# Designing a minibinder against a SnoaL-like protein

The target is a SnoaL-like domain-containing protein from Persephonella.

Target sequence: MEDYYSFVKEWIISWNTREIEKIISHYSDEVEISSPMIKKVGFSENGLLKGKENVKNYWKSALKRFPDLYFELIDYTVGENCVTVFYISVADLLAMETLWFDSEGKIKKVNVCYRPI

Starting binder: SVNFAALSPEEINEYLSAAYRAEYRRVRKGGGELNAEESLEFARFLKQQVEAIDALLAAHRAAGGSIFSEEQAKVLQSIRDSYAEVFEELINQ

The predicted pose of the binder on its target:
Amino acid sequence: MEDYYSFVKEWIISWNTREIEKIISHYSDEVEISSPMIKKVGFSENGLLKGKENVKNYWKSALKRFPDLYFELIDYTVGENCVTVFYISVADLLAMETLWFDSEGKIKKVNVCYRPI
Amino acid sequence: SVNFAALSPEEINEYLSAAYRAEYRRVRKGGGELNAEESLEFARFLKQQVEAIDALLAAHRAAGGSIFSEEQAKVLQSIRDSYAEVFEELINQ
């Protein structure tokens, strides 16, 4: 992927318009997500979800549970075939979320880290 | 009063999310979860927002779908449904 800025902007917009189909369209069928929020809200015991359908169900639940879901982009950094997005998330949390891409430019792996603002 | 028809779907969400956060912070006096009195006060806010959005969407339907774009109406509906879900959780504790 050569235009991480455009990808990050489009990814943020998909969340901020609350469009589940646009959000999930960024992801591979085999996506794996690690996040302490997944454990906290009870979608898995170890904070891991695998597969596009499980991930879609988790995000549908998040959109319902968080009426104030609006991500404020702060910045991003680029790694080897990945990007880390820094944004203000729900519940006054700062999020640092790393997205790893497959060969087709879809997100295949995610790790999310949080702290209170 | 805000004219949502003049806002993009993202701007609608930004506005309503900011209003939600501001009211939550105003109602919550402590640093933790809302107590029973705070929960009822916040539930009243959510009910008012649901009623206001429902009225906007009803006017949109009565006007043959001409007030909002499809994307604006979807964002309004999504936020309204989320407010209603949180409202139900607060009144059923």

Every structure and outcome here is a model's prediction, not an experimental result.

## The first helix and its neighbors

Q: The binder's Pro9 grazes target Asn16 and Thr17, and its Glu10 hydrogen-bonds to that asparagine. What is the verdict on lysine in place of Pro9 with aspartate in place of Glu10?

A: Unfavorable: predicted binding is far weaker. No reliable pose emerges, and the two mutations' effects cannot be separated.

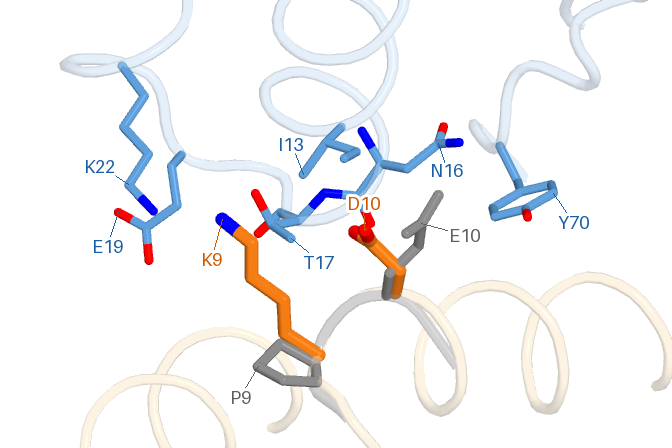
Lys9 and Asp10 overlaid on the earlier pose near target Asn16 and Thr17, with old side chains gray, new ones orange and target residues blue. Each close-up shows one of several predicted models, with close polar atoms joined by dashes; the discussion ignores those that don't recur across predictions.

Q: Binder Glu14 rests on target Tyr70, and Ser17 on target Asp68. Where does a mutant with arginine in place of Glu14 and glutamine in place of Ser17 land?

A: Far below the starting design, with no dependable predicted pose. Glutamine may crowd the target, though either mutation could be responsible.

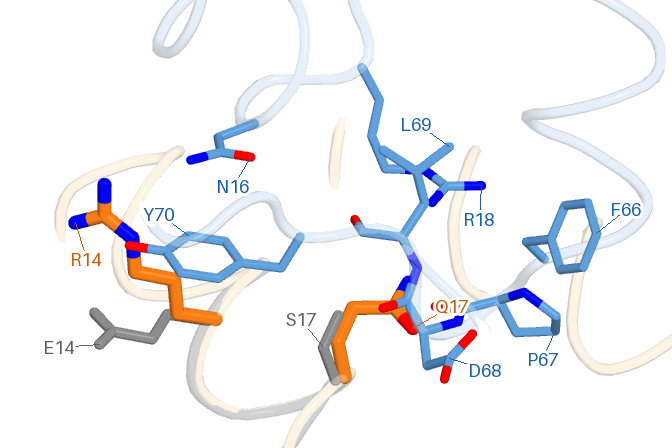
Arg14 and Gln17 overlaid near target Asp68 and Tyr70.

Q: Does lysine in place of Glu14 alone, against target Tyr70, push affinity up or down?

A: Sharply up, by prediction, and this becomes the working design. Lys14 still lies against Tyr70. Its positive charge may suit the aromatic ring and the nearby acidic Asp68 better than glutamate does.

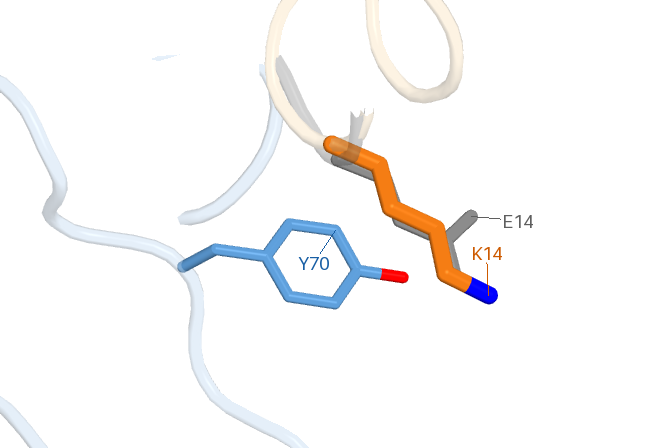
Lys14 beside target Tyr70.

## Across both contact helices

Q: Binder Glu10, Lys14, Ile79 and Tyr83 touch target Asn16, Tyr70, Arg18 and Pro67, respectively. Take threonine in place of Glu10, glutamate in place of Lys14, valine in place of Ile79 and phenylalanine in place of Tyr83. Which binds more tightly, mutant or working design?

A: The working design, by a wide predicted margin. The mutant finds no convincing pose, and undoing the helpful lysine probably contributes.

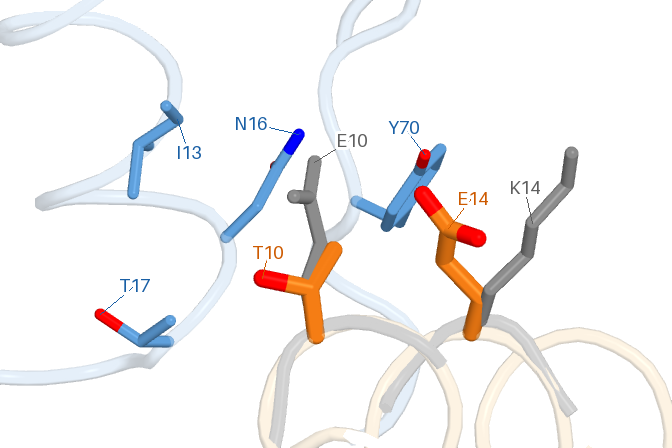
Thr10 and Glu14 overlaid near target Asn16 and Tyr70.

Q: Binder Pro9 and Glu10 sit by target Asn16, Arg21 forms a salt bridge with target Asp68, and Val86 meets target Pro67. Would histidine in place of Pro9, asparagine in place of Glu10, and tyrosine in place of both Arg21 and Val86 improve things?

A: No, a large predicted setback, with no settled pose. Losing the positive charge beside Asp68 is one possible cause.

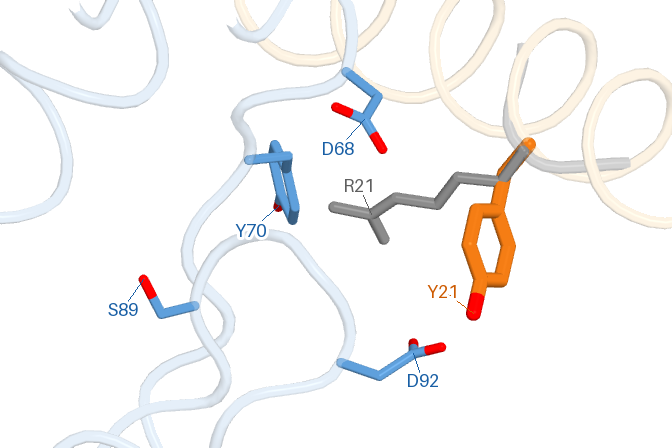
Tyr21 overlaid near target Asp68 and Tyr70.

Q: Binder Lys14, Arg21 and Tyr83 contact target Tyr70, Asp68 and Pro67, while Glu85 brushes target Lys64. With methionine in place of Lys14 and Glu85, valine in place of Arg21 and isoleucine in place of Tyr83, is binding kept, gained or lost?

A: It is expected to fall steeply, and placement becomes uncertain. Three charged side chains turn nonpolar, which may suit this polar surface poorly.

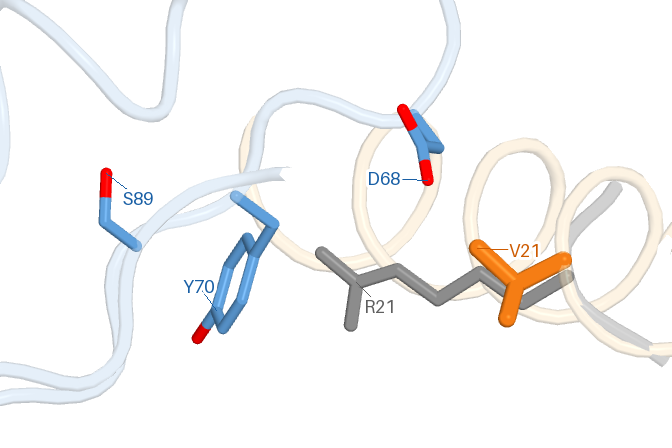
Val21 overlaid near target Asp68 and Tyr70.

Q: Binder Ser17 hydrogen-bonds to the backbone of target Asp68, and Ile79 leans on target Arg18. Glu71 and Glu85 skim target Glu19 and Lys64. How should we judge aspartate in place of Ser17, alanine in place of Glu71, tyrosine in place of Ile79 and phenylalanine in place of Glu85?

A: Predicted binding is much weaker, without a credible pose. Asp17 could repel target Asp68, but it is not tested alone.

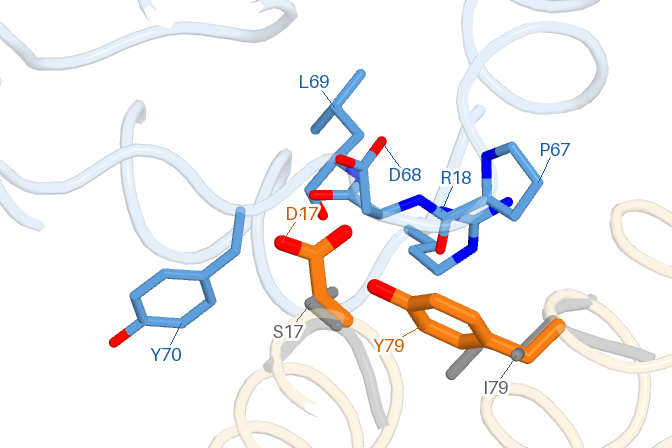
Asp17 and Tyr79 overlaid near target Asp68 and Arg18.

Q: Binder Arg21 engages target Asp68 through both a salt bridge and a backbone hydrogen bond. Where does valine in place of Arg21, alone, land?

A: Far below the working design in predicted binding, with no clear pose. Short, uncharged valine can make neither bond, which probably explains the drop and could account for the earlier Val21 mutant too.

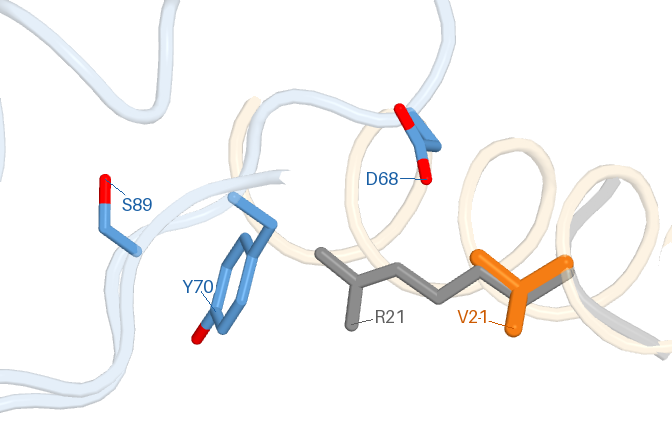
Val21 overlaid near target Asp68, Tyr70 and Ser89.

## The middle helix and the Asp68 contact

Q: Binder Val50 and Ala52, in the second helix, make no lasting target contact. Which way do isoleucine in place of Val50 and glutamate in place of Ala52 move affinity?

A: Up, in the prediction, and both join the working design. Neither new residue engages the target, so contacts do not explain the gain.

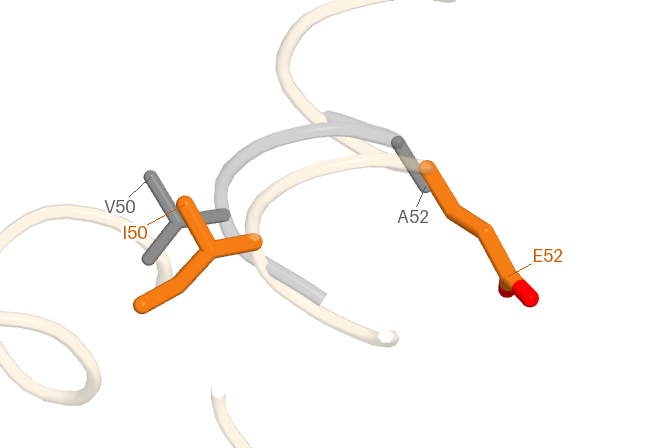
Ile50 and Glu52, with no target residue close enough to draw.

Q: Binder Arg21 now hydrogen-bonds to the backbones of target Asp68 and Tyr70, alongside its salt bridge. Which binds more tightly, the working design or a mutant with lysine in place of Arg21?

A: They are predicted to be equivalent, so arginine stays. Lysine keeps the packing and backbone bond with Asp68 but loses the salt bridge and the Tyr70 bond. Binder Ser82 gains a hydrogen bond to target Arg18. Length and positive charge may matter more than the salt bridge itself.

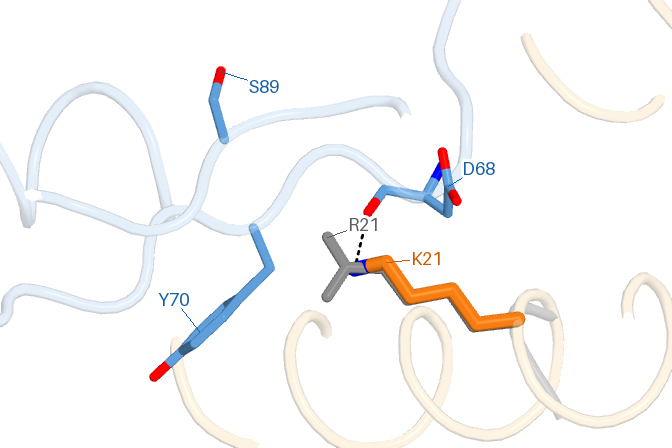
Lys21 near target Asp68 and Tyr70.

Q: Binder Arg44, in the second helix, has no persistent target contact. Would glycine in place of Arg44 be an improvement?

A: No, the prediction is a sideways move, and it is not kept. Glycine makes no steady contact either, so the interface probably feels little difference.

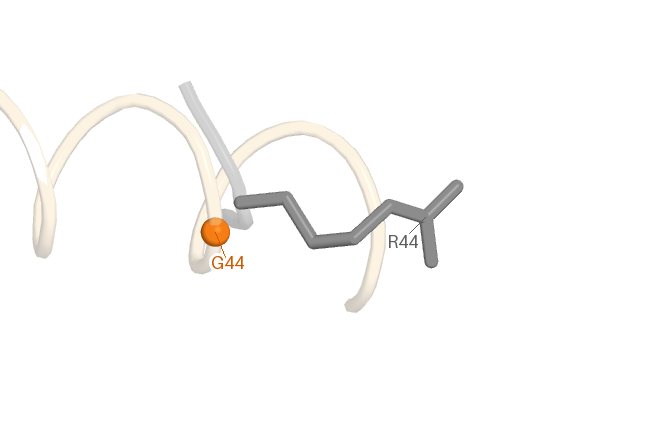
Gly44, with no target residue close enough to draw.

## Around target Asn16, Arg18 and the Pro67 loop

Q: Binder Glu10 packs against target Asn16 and hydrogen-bonds to it. Does valine in place of Glu10 keep, gain or lose binding?

A: It is expected to keep it, and the working design stands. Valine retains the packing without the hydrogen bond, suggesting that bond is dispensable.

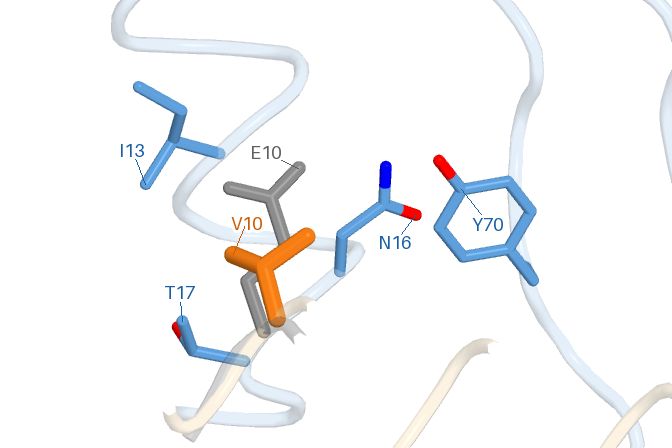
Val10 near target Asn16 and Thr17.

Q: Binder Pro9 grazes target Asn16 and Thr17, and Arg25 pairs with target Asp92. Ser78 hydrogen-bonds to target Arg18, and Ser82 to the backbones of target Leu63 and Lys64. What is the verdict on glutamate in place of Pro9, leucine in place of Arg25, asparagine in place of Ser78 and aspartate in place of Ser82?

A: Strongly unfavorable for predicted binding, with no trustworthy pose. Several polar contacts are disturbed together, so none can be singled out.

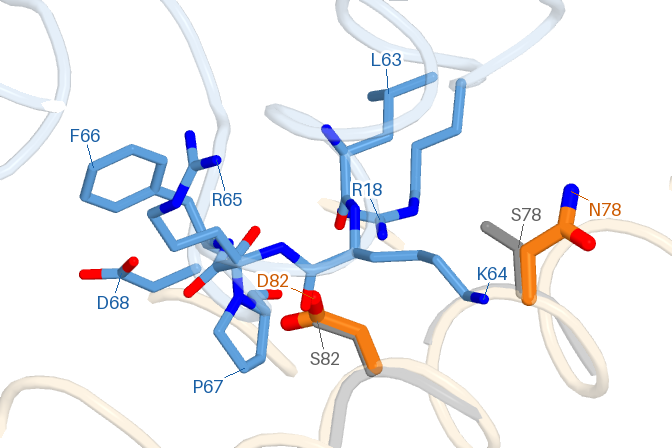
Asn78 and Asp82 overlaid near target Arg18, Leu63 and Lys64.

Q: Binder Ser17 nestles against target Asp68. Where does asparagine in place of Ser17 land?

A: Far below the working design in the prediction. Asn17 touches both Asp68 and Tyr70, but binder Arg21 loses its salt bridge and its Tyr70 backbone bond, and binder Asn13 loses contact with target Arg18. Since Lys21 manages without those two bonds, crowding at position 17 may be the deeper problem.

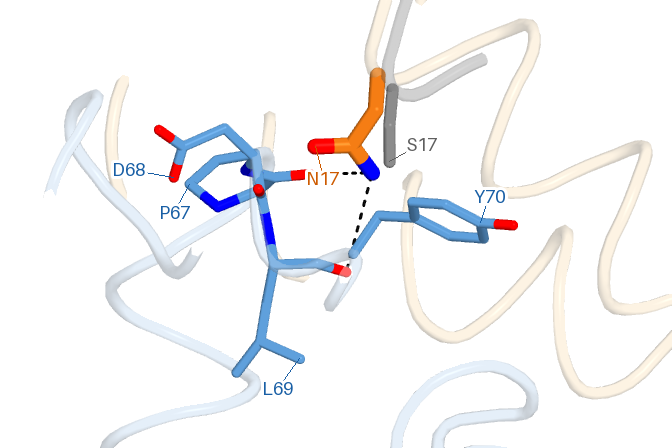
Asn17 near target Asp68 and Tyr70.

Q: Binder Asn13 hydrogen-bonds to the backbones of target Asn16 and Leu69. Lys14 meets target Tyr70, Glu71 skims target Glu19, and Ser78 bonds to target Arg18. Does affinity rise or fall with tyrosine in place of Asn13 and Lys14, phenylalanine in place of Glu71 and threonine in place of Ser78?

A: Predicted affinity falls steeply, and no pose is convincing. A bulky ring is unlikely to reproduce Asn13's backbone bonds, though the other mutations may contribute.

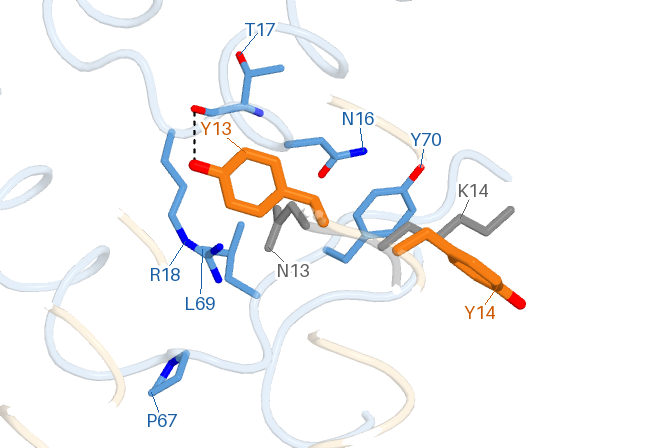
Tyr13 and Tyr14 near target Asn16, Leu69 and Tyr70.

Q: Binder Pro9 lightly touches target Asn16 and Thr17, and Arg21 bonds to target Asp68 and Tyr70. How does a mutant with alanine in place of Pro9 and lysine in place of Arg21 compare?

A: Predicted binding is about equal, and neither mutation is kept. Ala9 brushes Thr17, and Lys21 merely rests against Asp68. Binder Ser82 trades its backbone bond with target Lys64 for a bond to target Arg18. Position 21 again seems to tolerate a long, positive substitute.

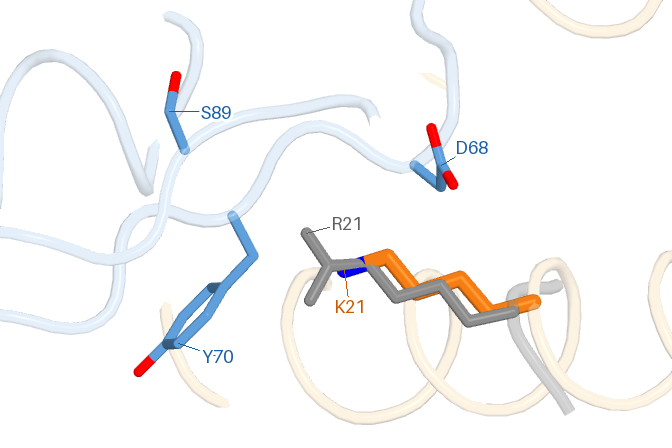
Lys21 near target Asp68, Tyr70 and Ser89.

Q: Binder Glu10, Lys14 and Ser17 contact target Asn16, Tyr70 and Asp68, while Ser82 tucks against target Lys64 and Pro67. Would histidine in place of Glu10, tyrosine in place of Lys14, asparagine in place of Ser17 and phenylalanine in place of Ser82 help?

A: No, predicted binding drops sharply and the pose becomes uncertain. Asn17 is harmful alone, and phenylalanine cannot make serine's side-chain hydrogen bonds.

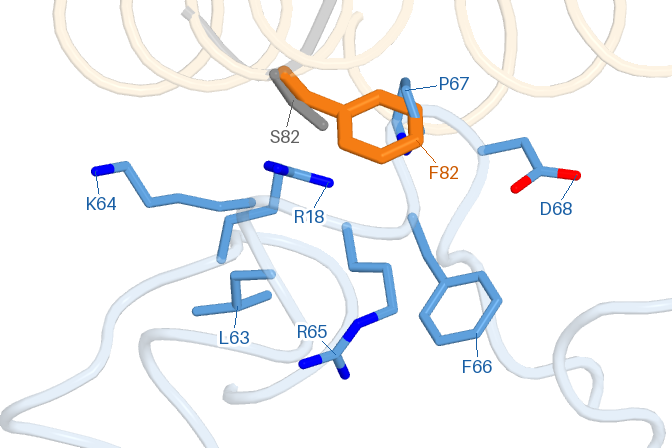
Phe82 overlaid near target Leu63, Lys64 and Pro67.

Q: Binder Ser17 touches target Asp68, while Leu7, Ala19 and Gln49 have no regular target contact. Is binding kept, gained or lost with methionine in place of Leu7 and Gln49, alanine in place of Ser17 and valine in place of Ala19?

A: A gain is predicted, and all four are carried forward. Ala17 still sits against Asp68, and the others stay off the interface. A small side chain seems to fit here, but no single mutation can take the credit.

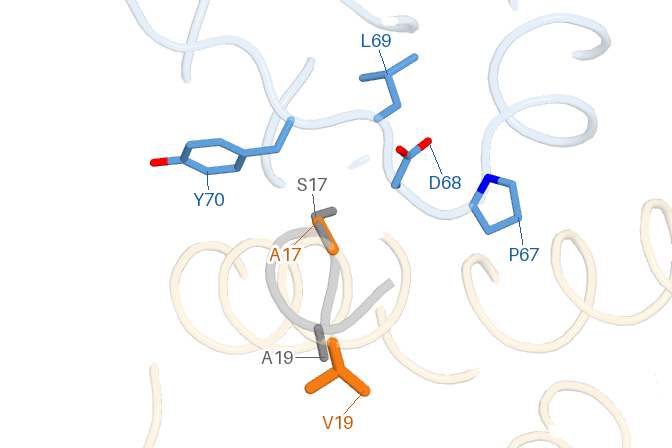
Ala17 and Val19, with target Pro67, Asp68, Leu69 and Tyr70.

## What this target wants

That mutant is the best overall, with a confidently modelled interface and far better predicted binding than the start.

Final binder: SVNFAAMSPEEINKYLAAVYRAEYRRVRKGGGELNAEESLEFARFLKQMIEEIDALLAAHRAAGGSIFSEEQAKVLQSIRDSYAEVFEELINQ

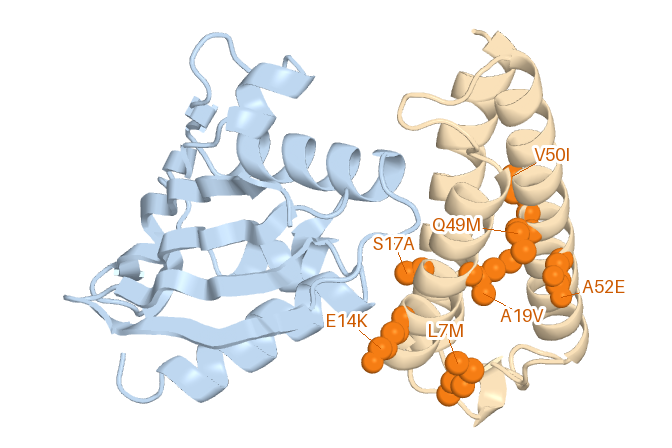
The final complex, with the target pale blue, the binder pale orange and mutated side chains as orange spheres.

On the binder's first helix, the predictions favor lysine at 14 against target Tyr70, serine or alanine at 17 against target Asp68, and arginine or lysine at 21. Position 10 accepts glutamate or valine. Asn13 bonds to the target backbone, Tyr20 covers target Pro67 and Asp68, and Arg25 pairs with target Asp92.

On the third helix, Val75, Ser78 and Ile79 meet target Arg18, Ser82 bonds to the backbones of target Leu63 and Lys64, and Tyr83 and Val86 cover target Pro67. None of these, nor Asn13, Tyr20 or Arg25, is tested alone, so keeping them is the cautious choice.

The predictions disfavor glutamate at 14, asparagine at 17, valine at 21, and replacing several contact residues at once.